# A nanobody against an Epibacterium ulvae monooxygenase

The target is an antibiotic biosynthesis monooxygenase from Epibacterium ulvae, possibly a single domain of the full protein. The site is mostly helical, and the binder is a 120-residue nanobody. All structures and binding effects here are computed rather than measured, so they may be mistaken.

Target sequence: MTSAPDIRIFLTGYIDIPETLYATVMAALPTHVALTRAERGCLTFEVSEDNAVSGRLRVFEIFKDQTAFDAHQLRTQQSQWYQITREIPRHFQTAVGHPPETR

Starting nanobody: QVQLQESGGGLVQAGGSLRLSCAASGRLYDILAMAWFRQTPGKEREFVAAISWDDGITLYADSVKGRLTISRGNAKNTVSLQMNVLKPDDTAVYYCAALVFPDGELKLYWGQGTQVTVSS

Computed backbone of the complex, before any changes:
Amino acid sequence: MTSAPDIRIFLTGYIDIPETLYATVMAALPTHVALTRAERGCLTFEVSEDNAVSGRLRVFEIFKDQTAFDAHQLRTQQSQWYQITREIPRHFQTAVGHPPETR
Amino acid sequence: QVQLQESGGGLVQAGGSLRLSCAASGRLYDILAMAWFRQTPGKEREFVAAISWDDGITLYADSVKGRLTISRGNAKNTVSLQMNVLKPDDTAVYYCAALVFPDGELKLYWGQGTQVTVSS
Repeated sequence: MTSAPDIRIFLTGYIDIPETLYATVMAALPTHVALTRAERGCLTFEVSEDNAVSGRLRVFEIFKDQTAFDAHQLRTQQSQWYQITREIPRHFQTAVGHPPETR
Repeated sequence: QVQLQESGGGLVQAGGSLRLSCAASGRLYDILAMAWFRQTPGKEREFVAAISWDDGITLYADSVKGRLTISRGNAKNTVSLQMNVLKPDDTAVYYCAALVFPDGELKLYWGQGTQVTVSS
């Protein structure tokens, strides 16, 4: 008896929102969350403000496989969310089958 | 071009409730989202809650989850913020914001604010 390998794509990380964009980004975030969670291969999509660093949004995402993750990236690049956030550096890490290691 | 008017602020004892409303008027285009922010003296405005207009998906700051609820109001182009189990730390000026997409450009409009004071 064997189980199939876990091919889920895990993403963790954060972005630091510039002060001038903070309100716009936070107002737009529910729409981005809704659209991402509606994607067929999105299993988890969590975004929250960091407790310790002002203006930092932390993300935790799980997609069923690489195809689902790539589809998410493509849709995001064509979205209003990307238009708002395109110049904000992403500090993201990915891993297959488990959350990324920190350090 | 777009005006937002908050109402419902006031003085309340800790543990009490208030309901804020925000009405949008003027030259309105498609609203994408509405949100509440708050500000205490000497600090930056902080996010409280937002709601996507079409889907009704909500997002809350961790400090208010379970106590505050954003929803669309009964009146056209309005939102409400139901505030329960209020704490002195919730004392602030509360601002309504509307994210609007006129003519292919995103714009964020602000109200004048309404004071909420929670006494211990």

Numbering runs sequentially along each chain, not by an antibody scheme. The site covers the target's helical stretch from Glu19 to Arg37, with a second patch around Gln80 and Ile84. Each design is compared with the parent, meaning the best design so far.

## The CDR loops across the helical face

L32W+L108I is computed to be strongly unfavorable. In the parent, CDR1 Leu32 grazes the target's Thr31 and Gln80, and CDR3 Leu108 rests on its Ala23. The variant has no reliable placement on the target, so its new contacts are unknown. A bulky indole or a branch closer to the backbone could each disturb the fit.

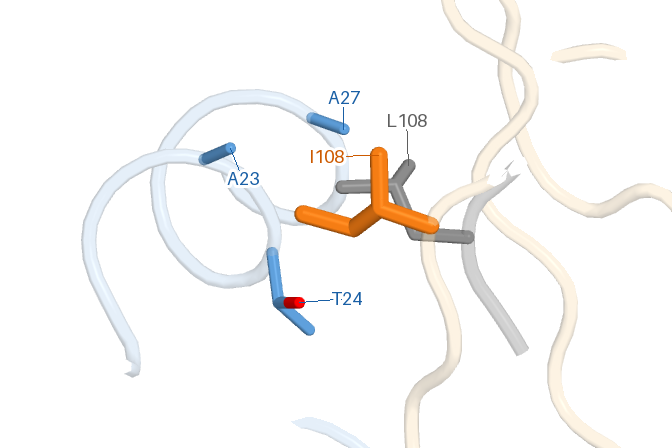
L108I overlaid on the parent's pose near target Ala23, Thr24 and Ala27, with the old side chain gray, the new one orange and target residues blue. The close-ups each come from a single predicted structure, whose polar contacts are dashed; a bond that most other predictions lack is treated as absent in the text.

A50M+I51W also comes out far behind in the prediction. Both positions are in CDR2, where Ala50 sits against the target's Pro30 and Ile51 only brushes it. With both enlarged, the model finds no dependable binding mode, perhaps because there is little room beside the proline ring.

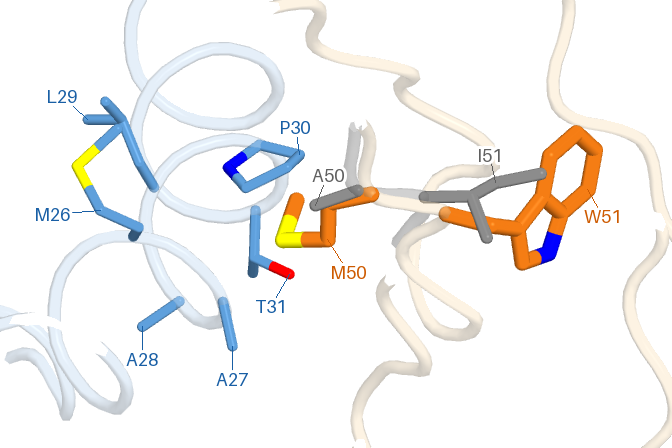
A50M+I51W overlaid on the parent's pose, with target residues Met26 through Thr31.

For D55Q+F101A, the prediction is heavily unfavorable. The parent's CDR2 Asp55 lies against target Ala34, while CDR3 Phe101 just reaches Gln80. One mutation removes a charge and the other an aromatic ring, and the complex becomes uncertain. These modest contacts do not explain so large a loss.

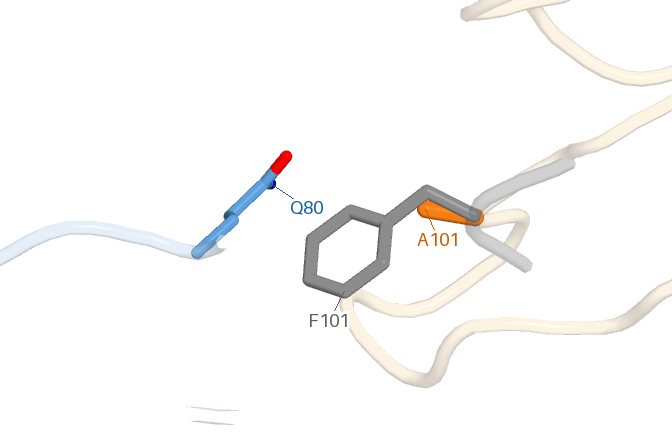
F101A overlaid on the parent's pose beside target Gln80.

A33M+L106F falls well behind the parent in the prediction. CDR1 Ala33 lightly touches the target's Ala27, and CDR3 Leu106 makes a nonpolar contact with its Ile84. The replacements are still hydrophobic but larger, and no convincing pose survives. Crowding at either position is a plausible cause.

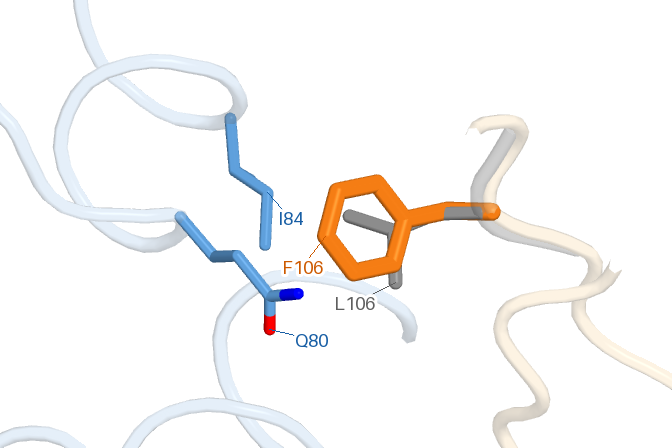
L106F overlaid on the parent's pose near target Gln80 and Ile84.

## CDR2 and the surface around Pro30

S52F+I57T is computed to be very unfavorable. The binder's small Ser52 fits against target Pro30 and Thr31, and its Ile57 covers Ala34. The variant cannot be placed with confidence. Phenylalanine may be too large for the first spot, while threonine offers less nonpolar surface at the second.

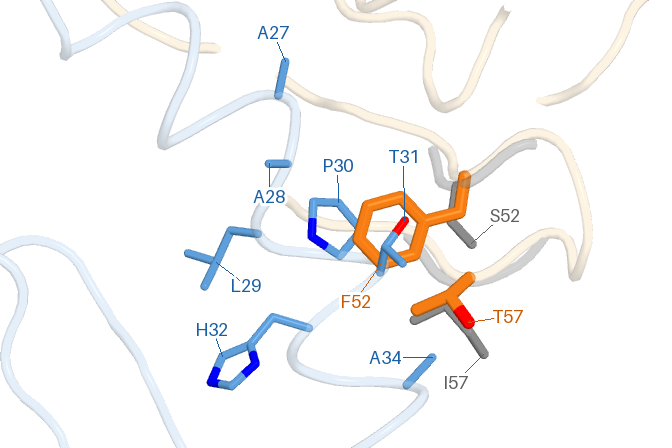
S52F+I57T overlaid on the parent's pose, with target residues including Pro30, Thr31 and Ala34.

With L59Y+L108M, the design comes out far behind in the prediction. CDR2 Leu59 normally lies across the target's Leu29 and Pro30, and Leu108 meets Ala23. Swapping these leucines for a broad phenol and a flexible thioether leaves the pose unresolved, which suggests that shape matters on these nonpolar surfaces.

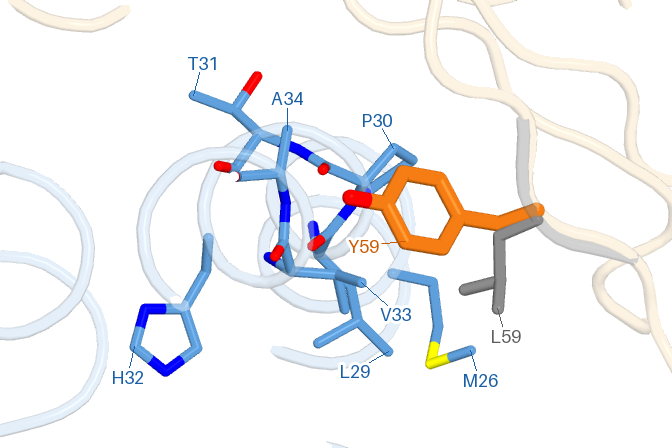
L59Y overlaid on the parent's pose, with target residues including Leu29, Pro30 and Val33.

A50F+S52L is likewise computed to be strongly unfavorable. The binder's Ala50 and Ser52 both touch target Pro30, and Ser52 also reaches Thr31. No trustworthy complex emerges with the larger hydrophobic pair. Small side chains may be what lets CDR2 approach the helix closely.

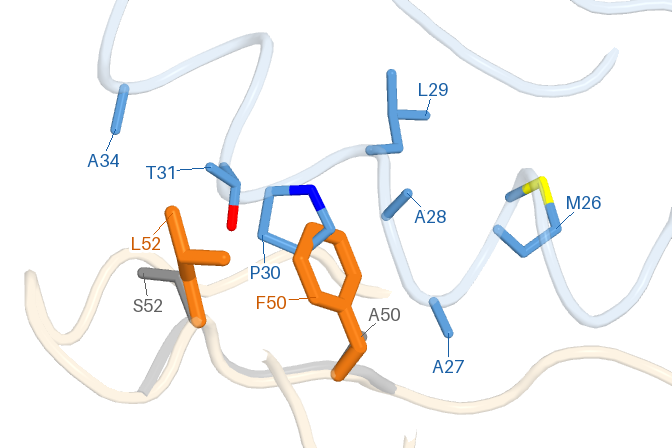
A50F+S52L overlaid on the parent's pose, with target residues including Ala27, Pro30 and Thr31.

I57F+G104D comes out behind in the prediction, though less drastically. The binder's Phe57 touches target Ala34 as isoleucine did, so the ring finds no new partner. CDR3 position 104 has no lasting target contact as either glycine or aspartate. The contacts leave the decline unexplained, although losing glycine's flexibility could affect the loop.

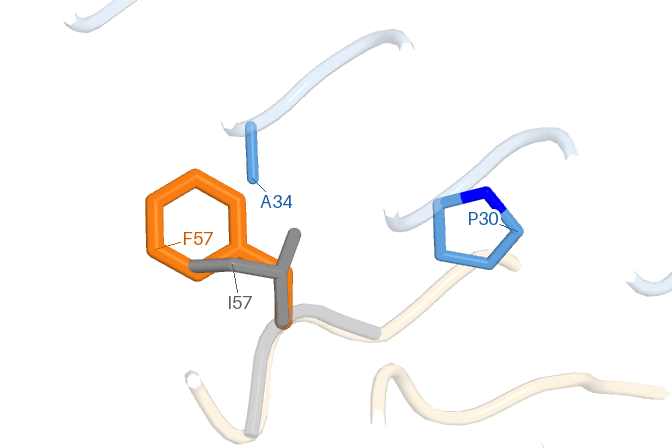
I57F shown with target Pro30 and Ala34.

S52D+I57L is computed to be favorable. The binder's Asp52 keeps serine's contacts with target Pro30 and Thr31 and adds a hydrogen bond to Thr31. Leu57 spreads over Pro30, Val33 and Ala34, where isoleucine met Ala34 alone. A short hydrogen-bond acceptor and a side chain that branches farther out both seem to suit this surface, but their contributions cannot be separated. This design becomes the parent.

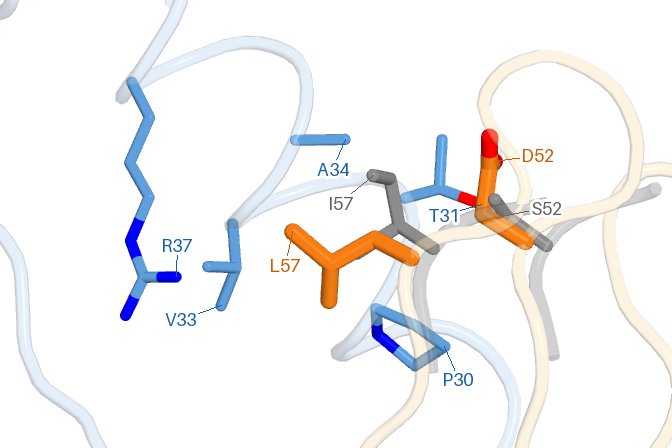
S52D+I57L shown with target Pro30, Thr31, Val33, Ala34 and Arg37.

## CDR2 and CDR3 along the nonpolar stretch

Against the new parent, L59P+L99I comes out far behind in the prediction. The binder's Leu59 covers target Leu29 and Pro30, and CDR3 Leu99 covers Ala27 and Ala28. The variant lacks a credible pose. Proline shortens the side chain and removes a backbone hydrogen-bond donor, while isoleucine moves bulk toward the backbone, and either could spoil the fit.

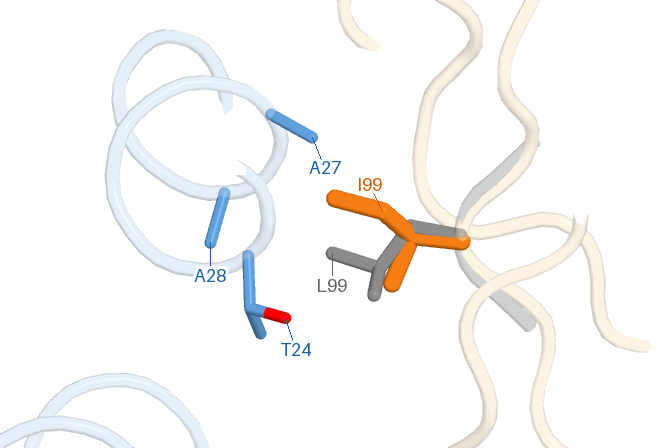
L99I overlaid on the parent's pose near target Thr24, Ala27 and Ala28.

The computed effect of L59K+L108I is also sharply unfavorable. Lysine brings a charge to the binder position facing target Leu29 and Pro30, and isoleucine again replaces the leucine over Ala23. The model cannot settle on a complex. Burying a charge would be costly, but L108I appeared in an earlier loss too, so lysine cannot be singled out.

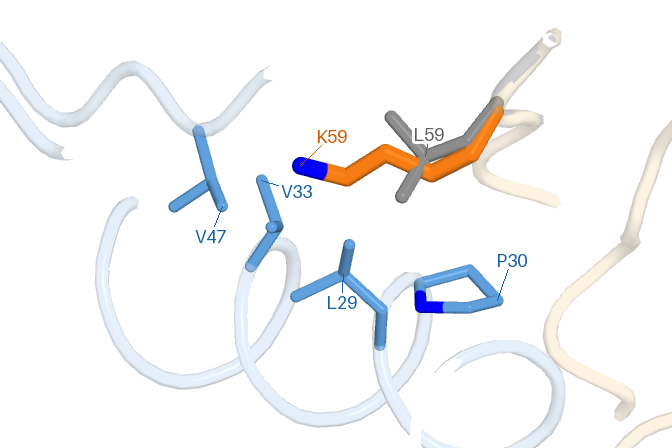
L59K overlaid on the parent's pose near target Leu29, Pro30, Val33 and Val47.

## The loops around Thr31 and Gln80

T58A+F101L comes out ahead in the prediction. CDR2 position 58 makes no persistent target contact before or after. Phe101 lies against target Gln80 in the parent, and Leu101 keeps that contact with a smaller side chain. The contacts do not account for the gain, which might reflect an easier fit or a change within the nanobody. Both mutations are carried forward.

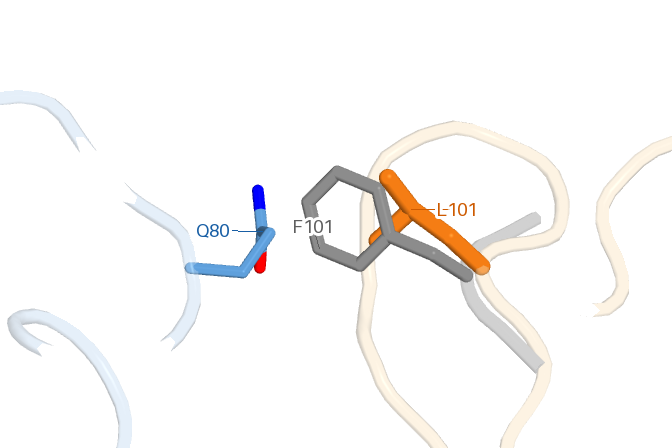
F101L shown beside target Gln80.

L32Q+L108S is computed to be unfavorable by a wide margin. In the current parent, the backbone of Leu32 hydrogen-bonds to target Thr31, and Leu108 still rests on Ala23. With both leucines made polar, the binding mode is uncertain. Glutamine could in principle make the same backbone bond, so lost nonpolar packing at either position is a likelier explanation.

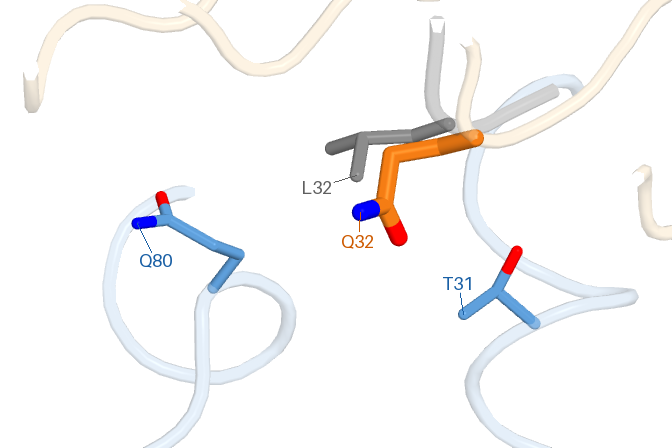
L32Q shown with target Thr31 and Gln80.

D52T+L57M comes out far behind in the prediction. The binder's Thr52 still touches target Pro30 and Thr31 but loses aspartate's hydrogen bond. Met57 retains Ala34 while giving up Pro30 and Val33. Elsewhere, Leu32 loses its backbone bond to Thr31, and the binder's Ala35 and Asp55 part from target Ala27 and Ala34, respectively. Framework Phe37 gains a contact with target Tyr22, which does not compensate. The pattern suggests that the Asp52 and Leu57 pair helps seat the neighboring loop as well.

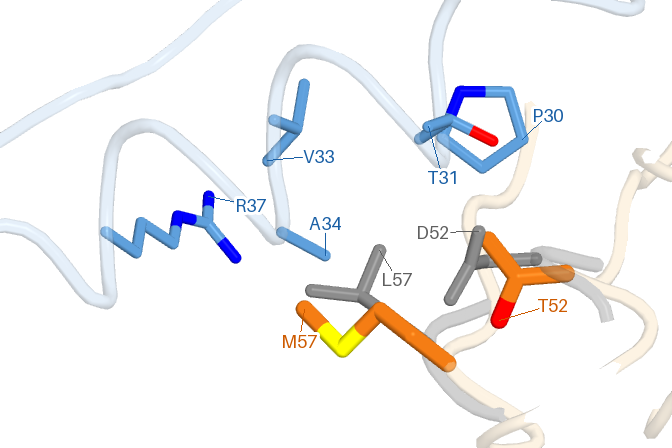
D52T+L57M shown with target Pro30, Thr31, Val33, Ala34 and Arg37.

The prediction for D55S+L106P is favorable. CDR3 Pro106 meets the target's Gln80, Gln83 and Ile84, whereas leucine reached only Ile84. In CDR2, Ser55 has just a glancing contact with target Ala34, and Asp52 now touches that residue. Proline's compact ring may steady CDR3 against the second patch, and serine removes a negative charge near Asp52 in the loop. Neither mutation is tested alone, and both pass into the parent.

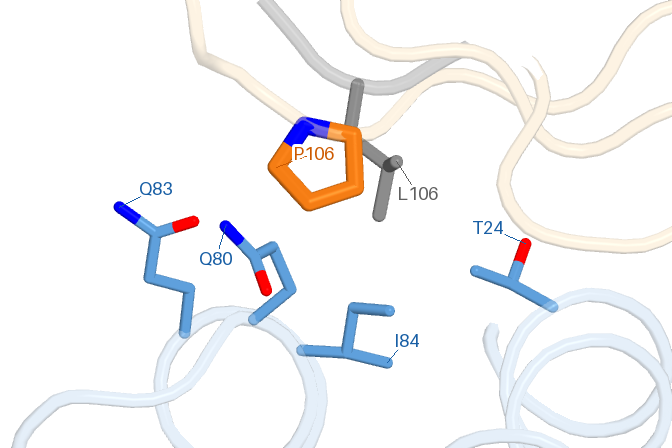
L106P shown with target Thr24, Gln80, Gln83 and Ile84.

L32H+A50L is computed to be strongly unfavorable. The parent's Leu32 combines its backbone bond to target Thr31 with packing against Gln80, and Ala50 remains against Pro30. The variant yields no reliable complex. Histidine is flatter and more polar than leucine, and enlarging position 50 again coincides with a large loss, as expected if space there is tight.

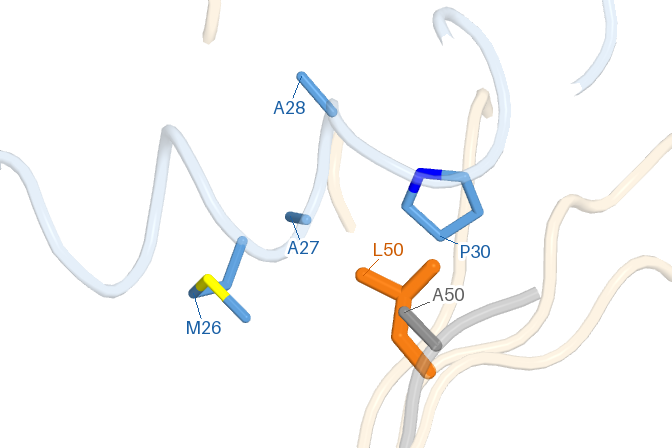
A50L overlaid on the parent's pose near target Met26, Ala27, Ala28 and Pro30.

## The whole interface

The best design carries S52D+D55S+I57L+T58A+F101L+L106P. It comes out far ahead of the starting nanobody in the prediction, and its interface is modelled with confidence.

Final nanobody: QVQLQESGGGLVQAGGSLRLSCAASGRLYDILAMAWFRQTPGKEREFVAAIDWDSGLALYADSVKGRLTISRGNAKNTVSLQMNVLKPDDTAVYYCAALVLPDGEPKLYWGQGTQVTVSS

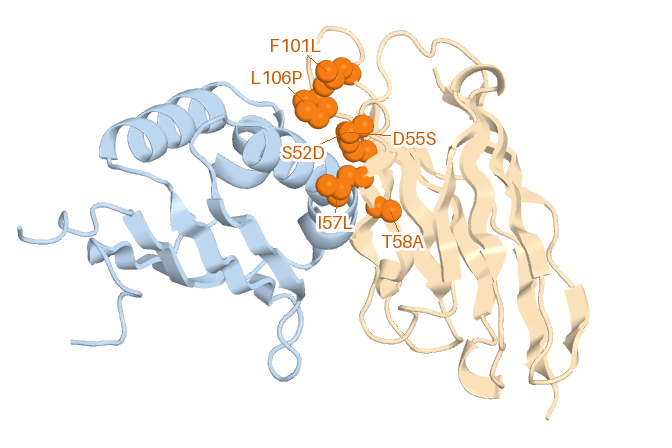
The final complex, with the target pale blue, the binder pale orange and side chains that differ from the start as orange spheres.

The predictions favor a close, largely nonpolar fit along the target's helical face, centered on Pro30. There, CDR2 does best with a small Ala50, an Asp52 that hydrogen-bonds to Thr31, Leu57 over Pro30, Val33 and Ala34, and Leu59 against Leu29 and Pro30. In CDR1, Leu32 supplies a backbone bond to target Thr31 and packs against Gln80, while Ala35 meets Ala27.

The target's exposed alanines are matched by CDR3 leucines, with Leu99 over Ala27 and Ala28 and Leu108 over Ala23. On the patch formed by Gln80, Gln83 and Ile84, the favored design places the nonaromatic Leu101 and the compact Pro106. Framework Phe37, Phe47 and Trp110 together cover target Tyr22, Ala23 and Met26, and framework Glu44 remains near the like-charged target Glu19, but none of these positions was varied.

The computed results argue against enlarging binder position 50, putting large hydrophobic residues at 52, or replacing the leucines at 32, 59, 99 and 108. Every design that introduces an aromatic side chain comes out behind. Because mutations always come in pairs, these are trends rather than isolated effects, but they point toward compact, well-fitted side chains with hydrogen bonding directed at the target's Thr31.